Q: What are the sequences?

A: The target is the secretion system C-terminal sorting domain-containing protein of Rufibacter sp. DG15C, possibly just one domain of it: MKHFILLVVVCLSFYQLPAQVRKTAPLPTDLKADAKTEAEPLTVSVFPNPTNGVINISLEGFEGKKTDLRIMNVIGNIVYREVVYDPSNHFVKSVDLNKLAKGLYYVKLDAEEYSEVRKVILR

The starting binder is an antibody Fv: VH: EVQLVESGGGLVQPGGSLRLSCAASGFTVKYAEMHWVRQAPGKGLEWVAYIHPVLSARYYADSVKGRFTISADTSKNTAYLQMNSLRAEDTAVYYCARGNDDPEDPGNYIVYWGQGTLVTVSS VL: DIQMTQSPSSLSASVGDRVTITCRASQSIDNDLAWYQQKPGKAPKLLIYSASTLQSGVPSRFSGSRSGTDFTLTISSLQPEDFATYYCQQVYRYPFTFGQGTKVEIK

Co-folded model of the target and the binder:
């Protein structure tokens, strides 16, 4: 139930600094610990909310998880979509909504079995 | 005026199945956040499930995952809770509820509640 | 899952008393906390959302506050119609868990 067990994760998905590679990913030293597979807490933050035009979508613990990010209006039309194939462990995306009508929008995140919807108000 | 009317509760044996209905009026279920919340006799509230039909989003409490399915028939403006593999601890009043839709408030709180329908799981 | 620890489980107070009910979240939930009132045999009713904002039609004697992960519902001057059970709910992330409830009885 508590699910804020942090994991030292491997698999650096490297962002691309060609970066390089400062390091190849270290393997987790506890690969053999079956019952205590380190679980990273998956955290999503969307801010500011309400926003006057630009929102930031912060993903924590999504490293290596292909993530489908959609922003939809109240009737379900997609107004922004991005698939992040290999997010970093502390990924942040800024989305400019200034050309959209003011009102309520939904941000939906899907990554493997994880799914979450957040409301955002554009003023 | 928003109204939510639950039906389909009754007595069922352990291992059995039951489908609850929530007939809605005063708003369109297709575009709404709908919840099921239950309350065992003499006990507190427990959130059970969520659906947002047009966003294709469905979420469940761990205690019911794999056994319960929330759905909606948008042509009938009705949400459903299909309950399978029922257990004695599923005995409760089941409330249908609608979440906040204020275009100026992004909160996920529940604003409207039905009257509840009683499900009793007993030999 | 986020656990909401609500206290006390029950209390007795006289009309006119100041009543305080607390909820603690097991992690940060920002201001995503709602308070509900439930009278016997009735569905819950929203009192406060976003930790401190009163729902329309709720008397001003009700207020909510937050300090970190600790949330407080206050009834400044208890009235006979406030005899009910009160629940907090975090609405930060699924599953949207409730506190255990606080039954308020009038002496």
């Amino acid at each position: 139930m508590k699910h804020f067990i942090l994991l030292v994760v491997v698999c650096l998905s490297f962002y691309q600094l060609p970066a390089q590679v400062r390091k190849t990913a270290p393997l987790p030293t506890d690969l053999k610990a079956d019952a205590k597979t380190e679980a990273e807490p998956l955290t999503v933050s969307v801010f500011p909310n309400p926003t006057n035009g630009v929102i930031n979508i912060s993903l924590e613990g999504f490293e290596g998880k292909k993530t489908d990010l959609r922003i939809m209006n109240v009737i379900g039309n997609i107004v922004y979509r991005e698939v992040v194939y290999d997010p970093s462990n502390h990924f942040v995306k800024s989305v400019d909504l200034n050309k959209l009508a003011k009102g309520l929008y939904y941000v939906k995140l899907d990554a493997e079995e994880y799914s979450e919807v957040r409301k955002v108000i554009l003023r | 005026e928003v109204q939510l009317v639950e039906s389909g509760g009754g007595l069922v044996q352990p291992g059995g199945s039951l489908r609850l209905s929530c007939a809605a009026s005063g708003f369109t279920v297709k575009y709404a956040e709908m919840h099921w919340v239950r309350q065992a006799p003499g006990k507190g509230l427990e959130w059970v499930a969520y659906i947002h039909p047009v966003l294709s989003a469905r979420y469940y409490a761990d205690s019911v995952k794999g056994r319960f399915t929330i759905s909606a028939d948008t042509s009938k403006n009705t949400a459903y809770l299909q309950m399978n593999s029922l257990r004695a601890e599923d005995t409760a009043v089941y409330y249908c509820a609608r979440g906040n839709d204020d275009p100026e408030d992004p909160g996920n709180y529940i604003v409207y509640w039905g009257q509840g329908t009683l499900v009793t799981v007993s030999s | 899952d986020i656990q909401m620890t609500q206290s006390p489980s029950s209390l007795s107070a006289s009309v006119g008393d100041r009543v305080t009910i607390t909820c603690r979240a097991s992690q940060s939930i920002d201001n995503d906390l709602a308070w509900y009132q439930q009278k016997p045999g009735k569905a819950p009713k929203l009192l406060i959302y976003s930790a401190s904002t009163l729902q329309s039609g709720v008397p001003s004697r009700f207020s909510g506050s937050r300090s970190g992960t600790d949330f407080t519902l206050t009834i400044s001057s208890l009235q006979p119609e406030d005899f009910a059970t009160y629940y907090c709910q975090q609405v930060y992330r699924y599953p949207f868990t409730f506190g255990q409830g606080t039954k308020v009885e009038i002496k």

Q: Where does the antibody sit?

A: It lies across target strands carrying Met72, Tyr106, Ser115 to Lys119 and Ile121, and loops carrying Asn49, Ile75 and Gly76. Antibody residues are marked H: for heavy or L: for light, and target residues have no prefix. Numbering is sequential along each chain. All structures and outcomes here are computed predictions, not laboratory measurements.

CDR-H2 covers Met72, Tyr106 and Ser115 to Val117, while CDR-H3 lies against Asn49, Lys119 and Ile121. In CDR-H1, H:Tyr31 rests on Ile75 and H:Glu33 forms a salt bridge with Lys119. CDR-L3 meets Glu116.

Q: The first trial changes H:Pro106 to Ser, in CDR-H3. What happens?

A: The modelled interface improves. Proline only rests against Asn49, Lys119 and Ile121, whereas serine hydrogen-bonds to Asn49 and stays against the other two. A small polar side chain probably suits that neighboring amide. Elsewhere, H:Asn108 takes over from H:Asn100 in bonding to Lys119, and L:Arg93 loses a hydrogen bond to Tyr114. This design becomes the baseline, the best so far, on which further mutations are made.

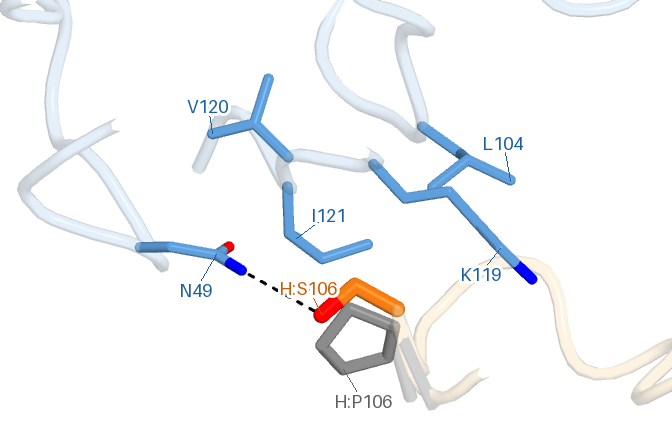
H:Pro106 to Ser near Asn49, Lys119 and Ile121, with the old binder overlaid on the new pose, the old side chain gray, the new one orange and target residues blue. These views use one predicted model apiece and draw its polar contacts as dashes; a bond that most other predictions lack is treated as absent in the text.

Q: What about L:Pro95 to Ile, in CDR-L3?

A: It is predicted to be harmless, but no gain. Neither residue holds a lasting contact with the target. Small adjustments elsewhere, including a backbone hydrogen bond between H:Leu55 and Lys108, bring no net benefit, so proline stays.

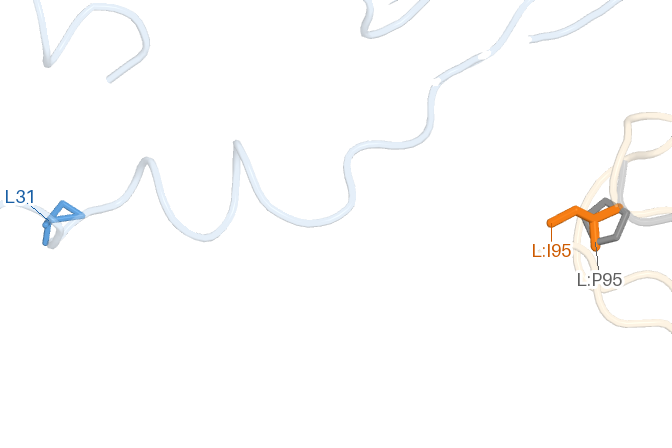
L:Pro95 to Ile, with target Leu31.

Q: And H:Gly107 to Trp, in CDR-H3?

A: Predicted binding is weaker, and glycine is kept. Both residues make a backbone hydrogen bond to Lys119, so the contacts do not explain the loss. The large ring finds no partner, and the loop may need glycine's freedom to bend.

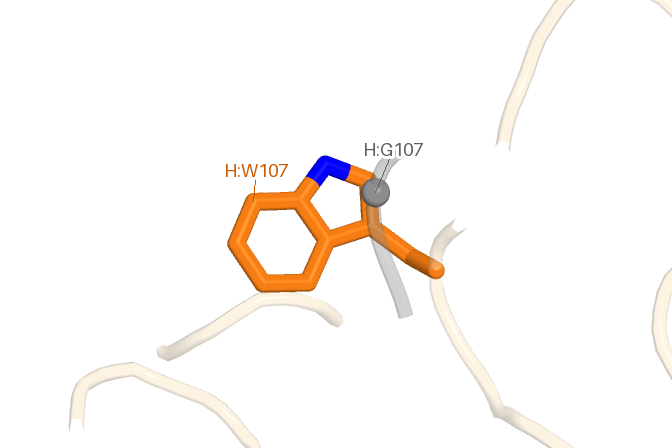
H:Gly107 to Trp, with no target residue near enough to draw.

Q: How do H:Leu55 to Phe, L:Arg93 to Phe and L:Pro95 to Leu fare together?

A: The modelled interface deteriorates sharply. In CDR-H2, H:Phe55 keeps leucine's contacts with Met72 and Tyr106, adding Gly76 and a backbone bond to Lys108. L:Phe93 lies against Glu116, where arginine had sat near the similarly charged Arg118, and L:Leu95 grazes Pro18.

However, the antibody moves, H:His52 loses its hydrogen bond to Tyr106, and H:Val54 leaves Ile75 and Gly76. The added bulk may unseat CDR-H2, though no single mutation can be blamed. None is kept.

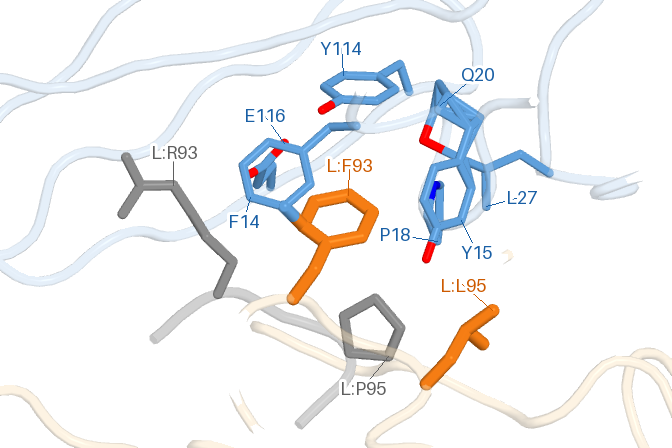
L:Arg93 to Phe and L:Pro95 to Leu, with target residues including Pro18, Tyr114 and Glu116.

Q: What comes of H:Ser56 to Ala, H:Pro103 to Ile and H:Asn108 to Lys?

A: The set is predicted to be severely damaging and is dropped. In the baseline, H:Ser56 brushes Lys108, H:Pro103 brushes Leu104 and Ile121, and H:Asn108 hydrogen-bonds to Lys119. The variant cannot be placed reliably on the target, so its contacts are unknown. Putting a positive charge beside Lys119 is a plausible cause, as is losing proline's rigidity in CDR-H3, but neither is isolated.

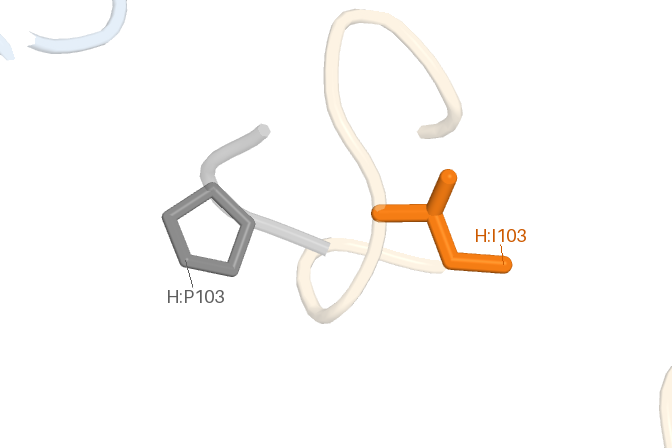
H:Pro103 to Ile, with the variant overlaid on the earlier pose and no target residue near enough to draw.

Q: What does H:Ser106 to Met do?

A: It is predicted to be harmful. Like the original proline, methionine touches Asn49, Lys119 and Ile121 without hydrogen-bonding to Asn49. Both nonpolar residues trail serine, which suggests that the bond matters more here than extra hydrophobic surface. Serine remains.

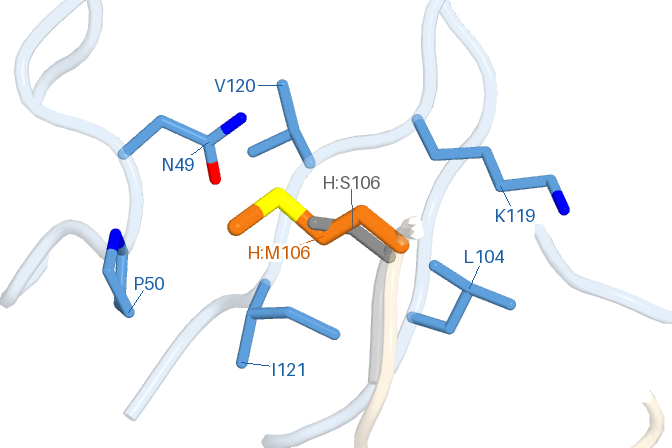
H:Ser106 to Met, with target residues including Asn49, Lys119 and Ile121.

Q: And L:Tyr94 to Arg, in CDR-L3?

A: Predicted binding is stronger. Tyrosine only skims Val117 in the baseline, while arginine hydrogen-bonds to that residue's backbone. A long, flexible hydrogen-bond donor seems better able to reach the strand than a stiff ring. The baseline now includes L:Arg94.

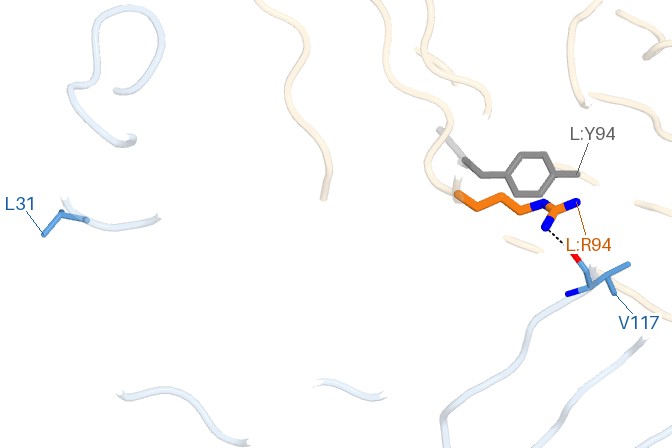
L:Tyr94 to Arg, with target Leu31 and Val117.

Q: What happens with H:His52 to Leu, H:Ala57 to Phe and L:Asp32 to Ala?

A: The combination is predicted to be advantageous, and all three enter the baseline. In CDR-H2, H:Leu52 stays against Tyr106 but gives up histidine's hydrogen bond. Where alanine scarcely reached Lys108 and Val117, H:Phe57 spreads over Lys108, Ser115, Glu116 and Val117. Position L:32, in CDR-L1, has no lasting target contact before or after.

As the antibody resettles, H:Leu55 reaches Val117 and H:Ser106 gains a backbone bond to Lys119. In exchange, H:Tyr59 leaves Ser115, H:Val54 leaves Gly76, and L:Arg94 comes near the positive Arg118. The ring covering the strands is an appealing explanation, but the credit belongs to the group.

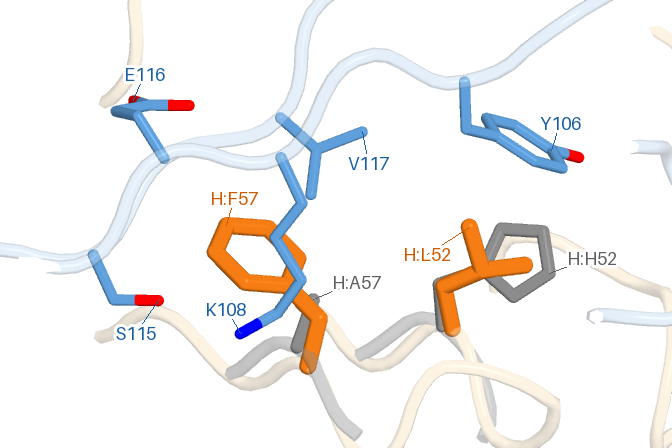
H:Ala57 to Phe and H:His52 to Leu, with Tyr106, Lys108, Ser115, Glu116 and Val117.

Q: How about H:Leu52 to Val, H:Phe57 to Tyr and H:Ser106 to Gly?

A: Predicted binding is much weaker, so the baseline stands. The antibody adopts a different pose, in which the shorter valine hardly reaches Tyr106. H:Tyr57 keeps phenylalanine's contacts and adds a hydrogen bond to the Ser115 backbone. H:Gly106 retains the backbone bond to Lys119 but loses the Asn49 bond and serine's fit against Lys119 and Ile121. Trimming two contacting side chains probably costs more than the new hydroxyl offers.

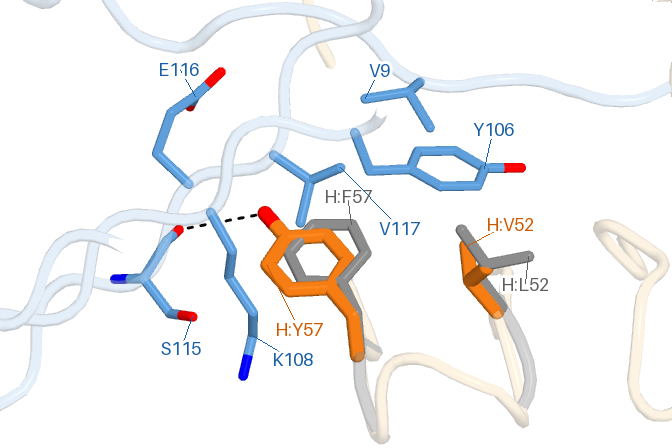
H:Phe57 to Tyr and H:Leu52 to Val near Tyr106, Lys108 and Ser115 to Val117, with the old binder overlaid on the new pose.

Q: What follows from H:Leu52 to Phe, H:Tyr59 to Ile and L:Arg93 to Lys?

A: They are predicted to be very harmful together and are not adopted. H:Phe52 still lies against Tyr106, but H:Ile59 loses tyrosine's contact with Glu116 and only grazes Ser115. L:Lys93 is no longer close to Arg118 and finds no stable partner. With the antibody displaced, H:Glu33 stops nestling against Lys119, and H:Ser106 loses its backbone bond to it. That looser hold on Lys119 may matter, though which mutation causes it is unclear.

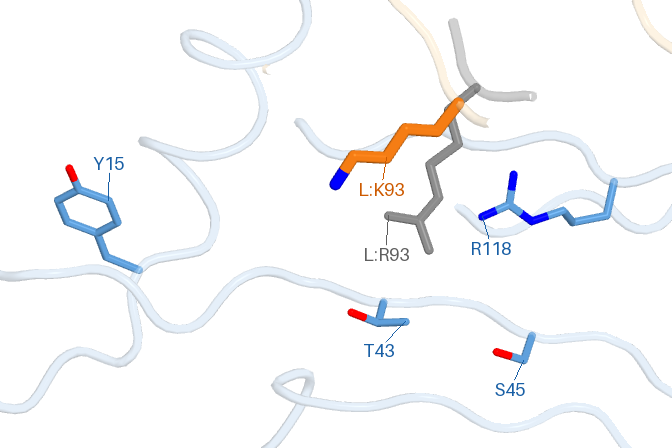
L:Arg93 to Lys, with target residues including Thr43, Ser45 and Arg118.

Q: What does H:Leu52 to Val do alone?

A: The modelled interface deteriorates, and leucine stays. Valine, one carbon shorter, again falls almost out of reach of Tyr106. The antibody slips, losing the H:Tyr59 contact with Glu116 and the H:Ser106 backbone bond to Lys119. Leucine's length apparently helps seat the whole interface. The loss is smaller than when valine came with H:Tyr57 and H:Gly106, suggesting that one or both of those added harm.

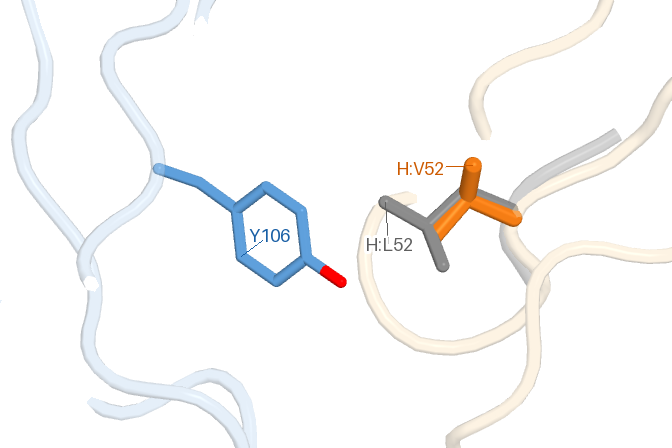
H:Leu52 to Val, with target Tyr106.

Q: And L:Arg93 to His?

A: It is predicted to be tolerated, with no clear change. Arginine sits near Arg118, positive beside positive, whereas histidine lies against it and forms a hydrogen bond as the pose adjusts. That looks like better chemistry, and the contacts do not explain why it earns nothing. The baseline keeps arginine.

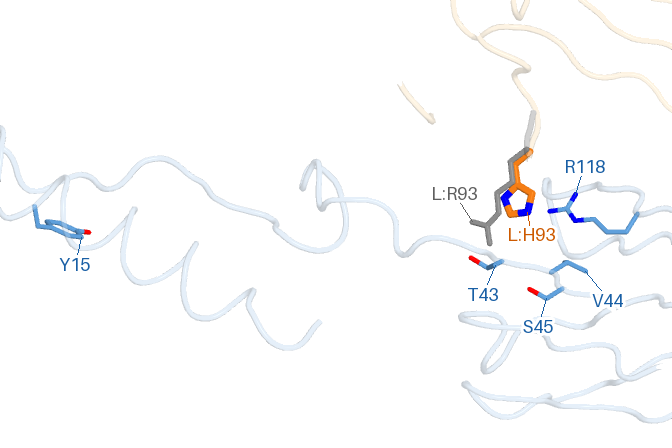
L:Arg93 to His, with target residues including Ser45 and Arg118.

Q: How does H:Gly107 to Trp fare on the current baseline?

A: Predicted binding is weaker here too, so glycine remains. This time its backbone bond to Lys119 gives way to a faint touch. The antibody also moves, breaking the H:Ser106 backbone bond to Lys119 and the H:Tyr59 contact with Glu116. A loss in both settings suggests that the loop accommodates this bulk poorly.

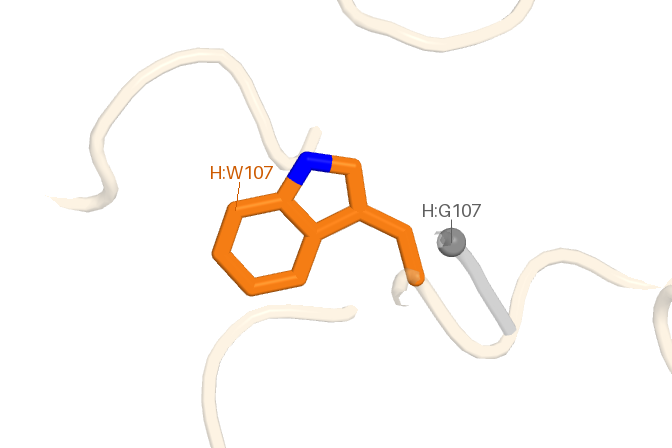
H:Gly107 to Trp, again with no target residue near enough to draw.

Q: What about H:Glu104 to Arg, in CDR-H3?

A: The modelled interface holds about level. The pose moves somewhat, but either side chain just brushes Ile121. With no charged partner in contact, the sign of the charge seems to matter little. The mutation is not carried forward.

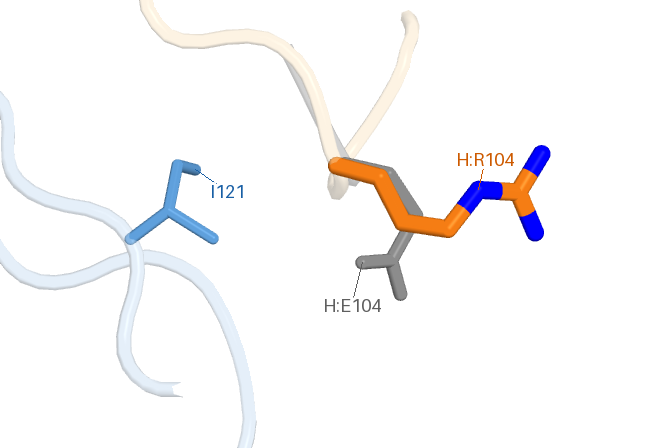
H:Glu104 to Arg, with target Ile121.

Q: Which design is best overall?

A: It is the baseline carrying H:Leu52, H:Phe57, H:Ser106, L:Ala32 and L:Arg94. Its predicted binding is far stronger than the starting antibody's, and its interface is modelled with confidence. Its sequence is: VH: EVQLVESGGGLVQPGGSLRLSCAASGFTVKYAEMHWVRQAPGKGLEWVAYILPVLSFRYYADSVKGRFTISADTSKNTAYLQMNSLRAEDTAVYYCARGNDDPEDSGNYIVYWGQGTLVTVSS VL: DIQMTQSPSSLSASVGDRVTITCRASQSIDNALAWYQQKPGKAPKLLIYSASTLQSGVPSRFSGSRSGTDFTLTISSLQPEDFATYYCQQVYRRPFTFGQGTKVEIK

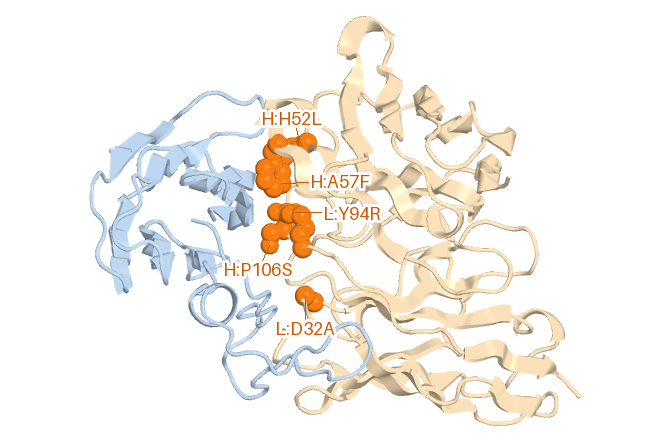
The whole final complex, with the target pale blue, the binder pale orange and side chains that differ from the start as orange spheres.

Q: What does this target want from a binder?

A: The predictions favor a hydrophobic CDR-H2 over the strands: leucine's reach at H:52 against Tyr106, H:Leu55 against Met72, Tyr106 and Val117, and aromatic rings at H:57 and H:59 along Ser115 to Val117. H:Tyr31 and H:Val54 cover Ile75. Of these, only position H:52 is varied alone.

Around Lys119 they favor polar partners: the negative H:Glu33, a small hydrogen-bonding serine at H:106 that also reaches Asn49, glycine at H:107 and asparagine at H:108. At L:94 they favor arginine, which bonds to the Val117 backbone and, in the final design, forms a salt bridge with Glu116.

They argue against shortening H:52 to valine, nonpolar residues at H:106 and tryptophan at H:107. The single swaps at L:93, L:95 and H:104 make little predicted difference, and an added contact is no guarantee of gain, especially when those around Tyr106 or Lys119 loosen.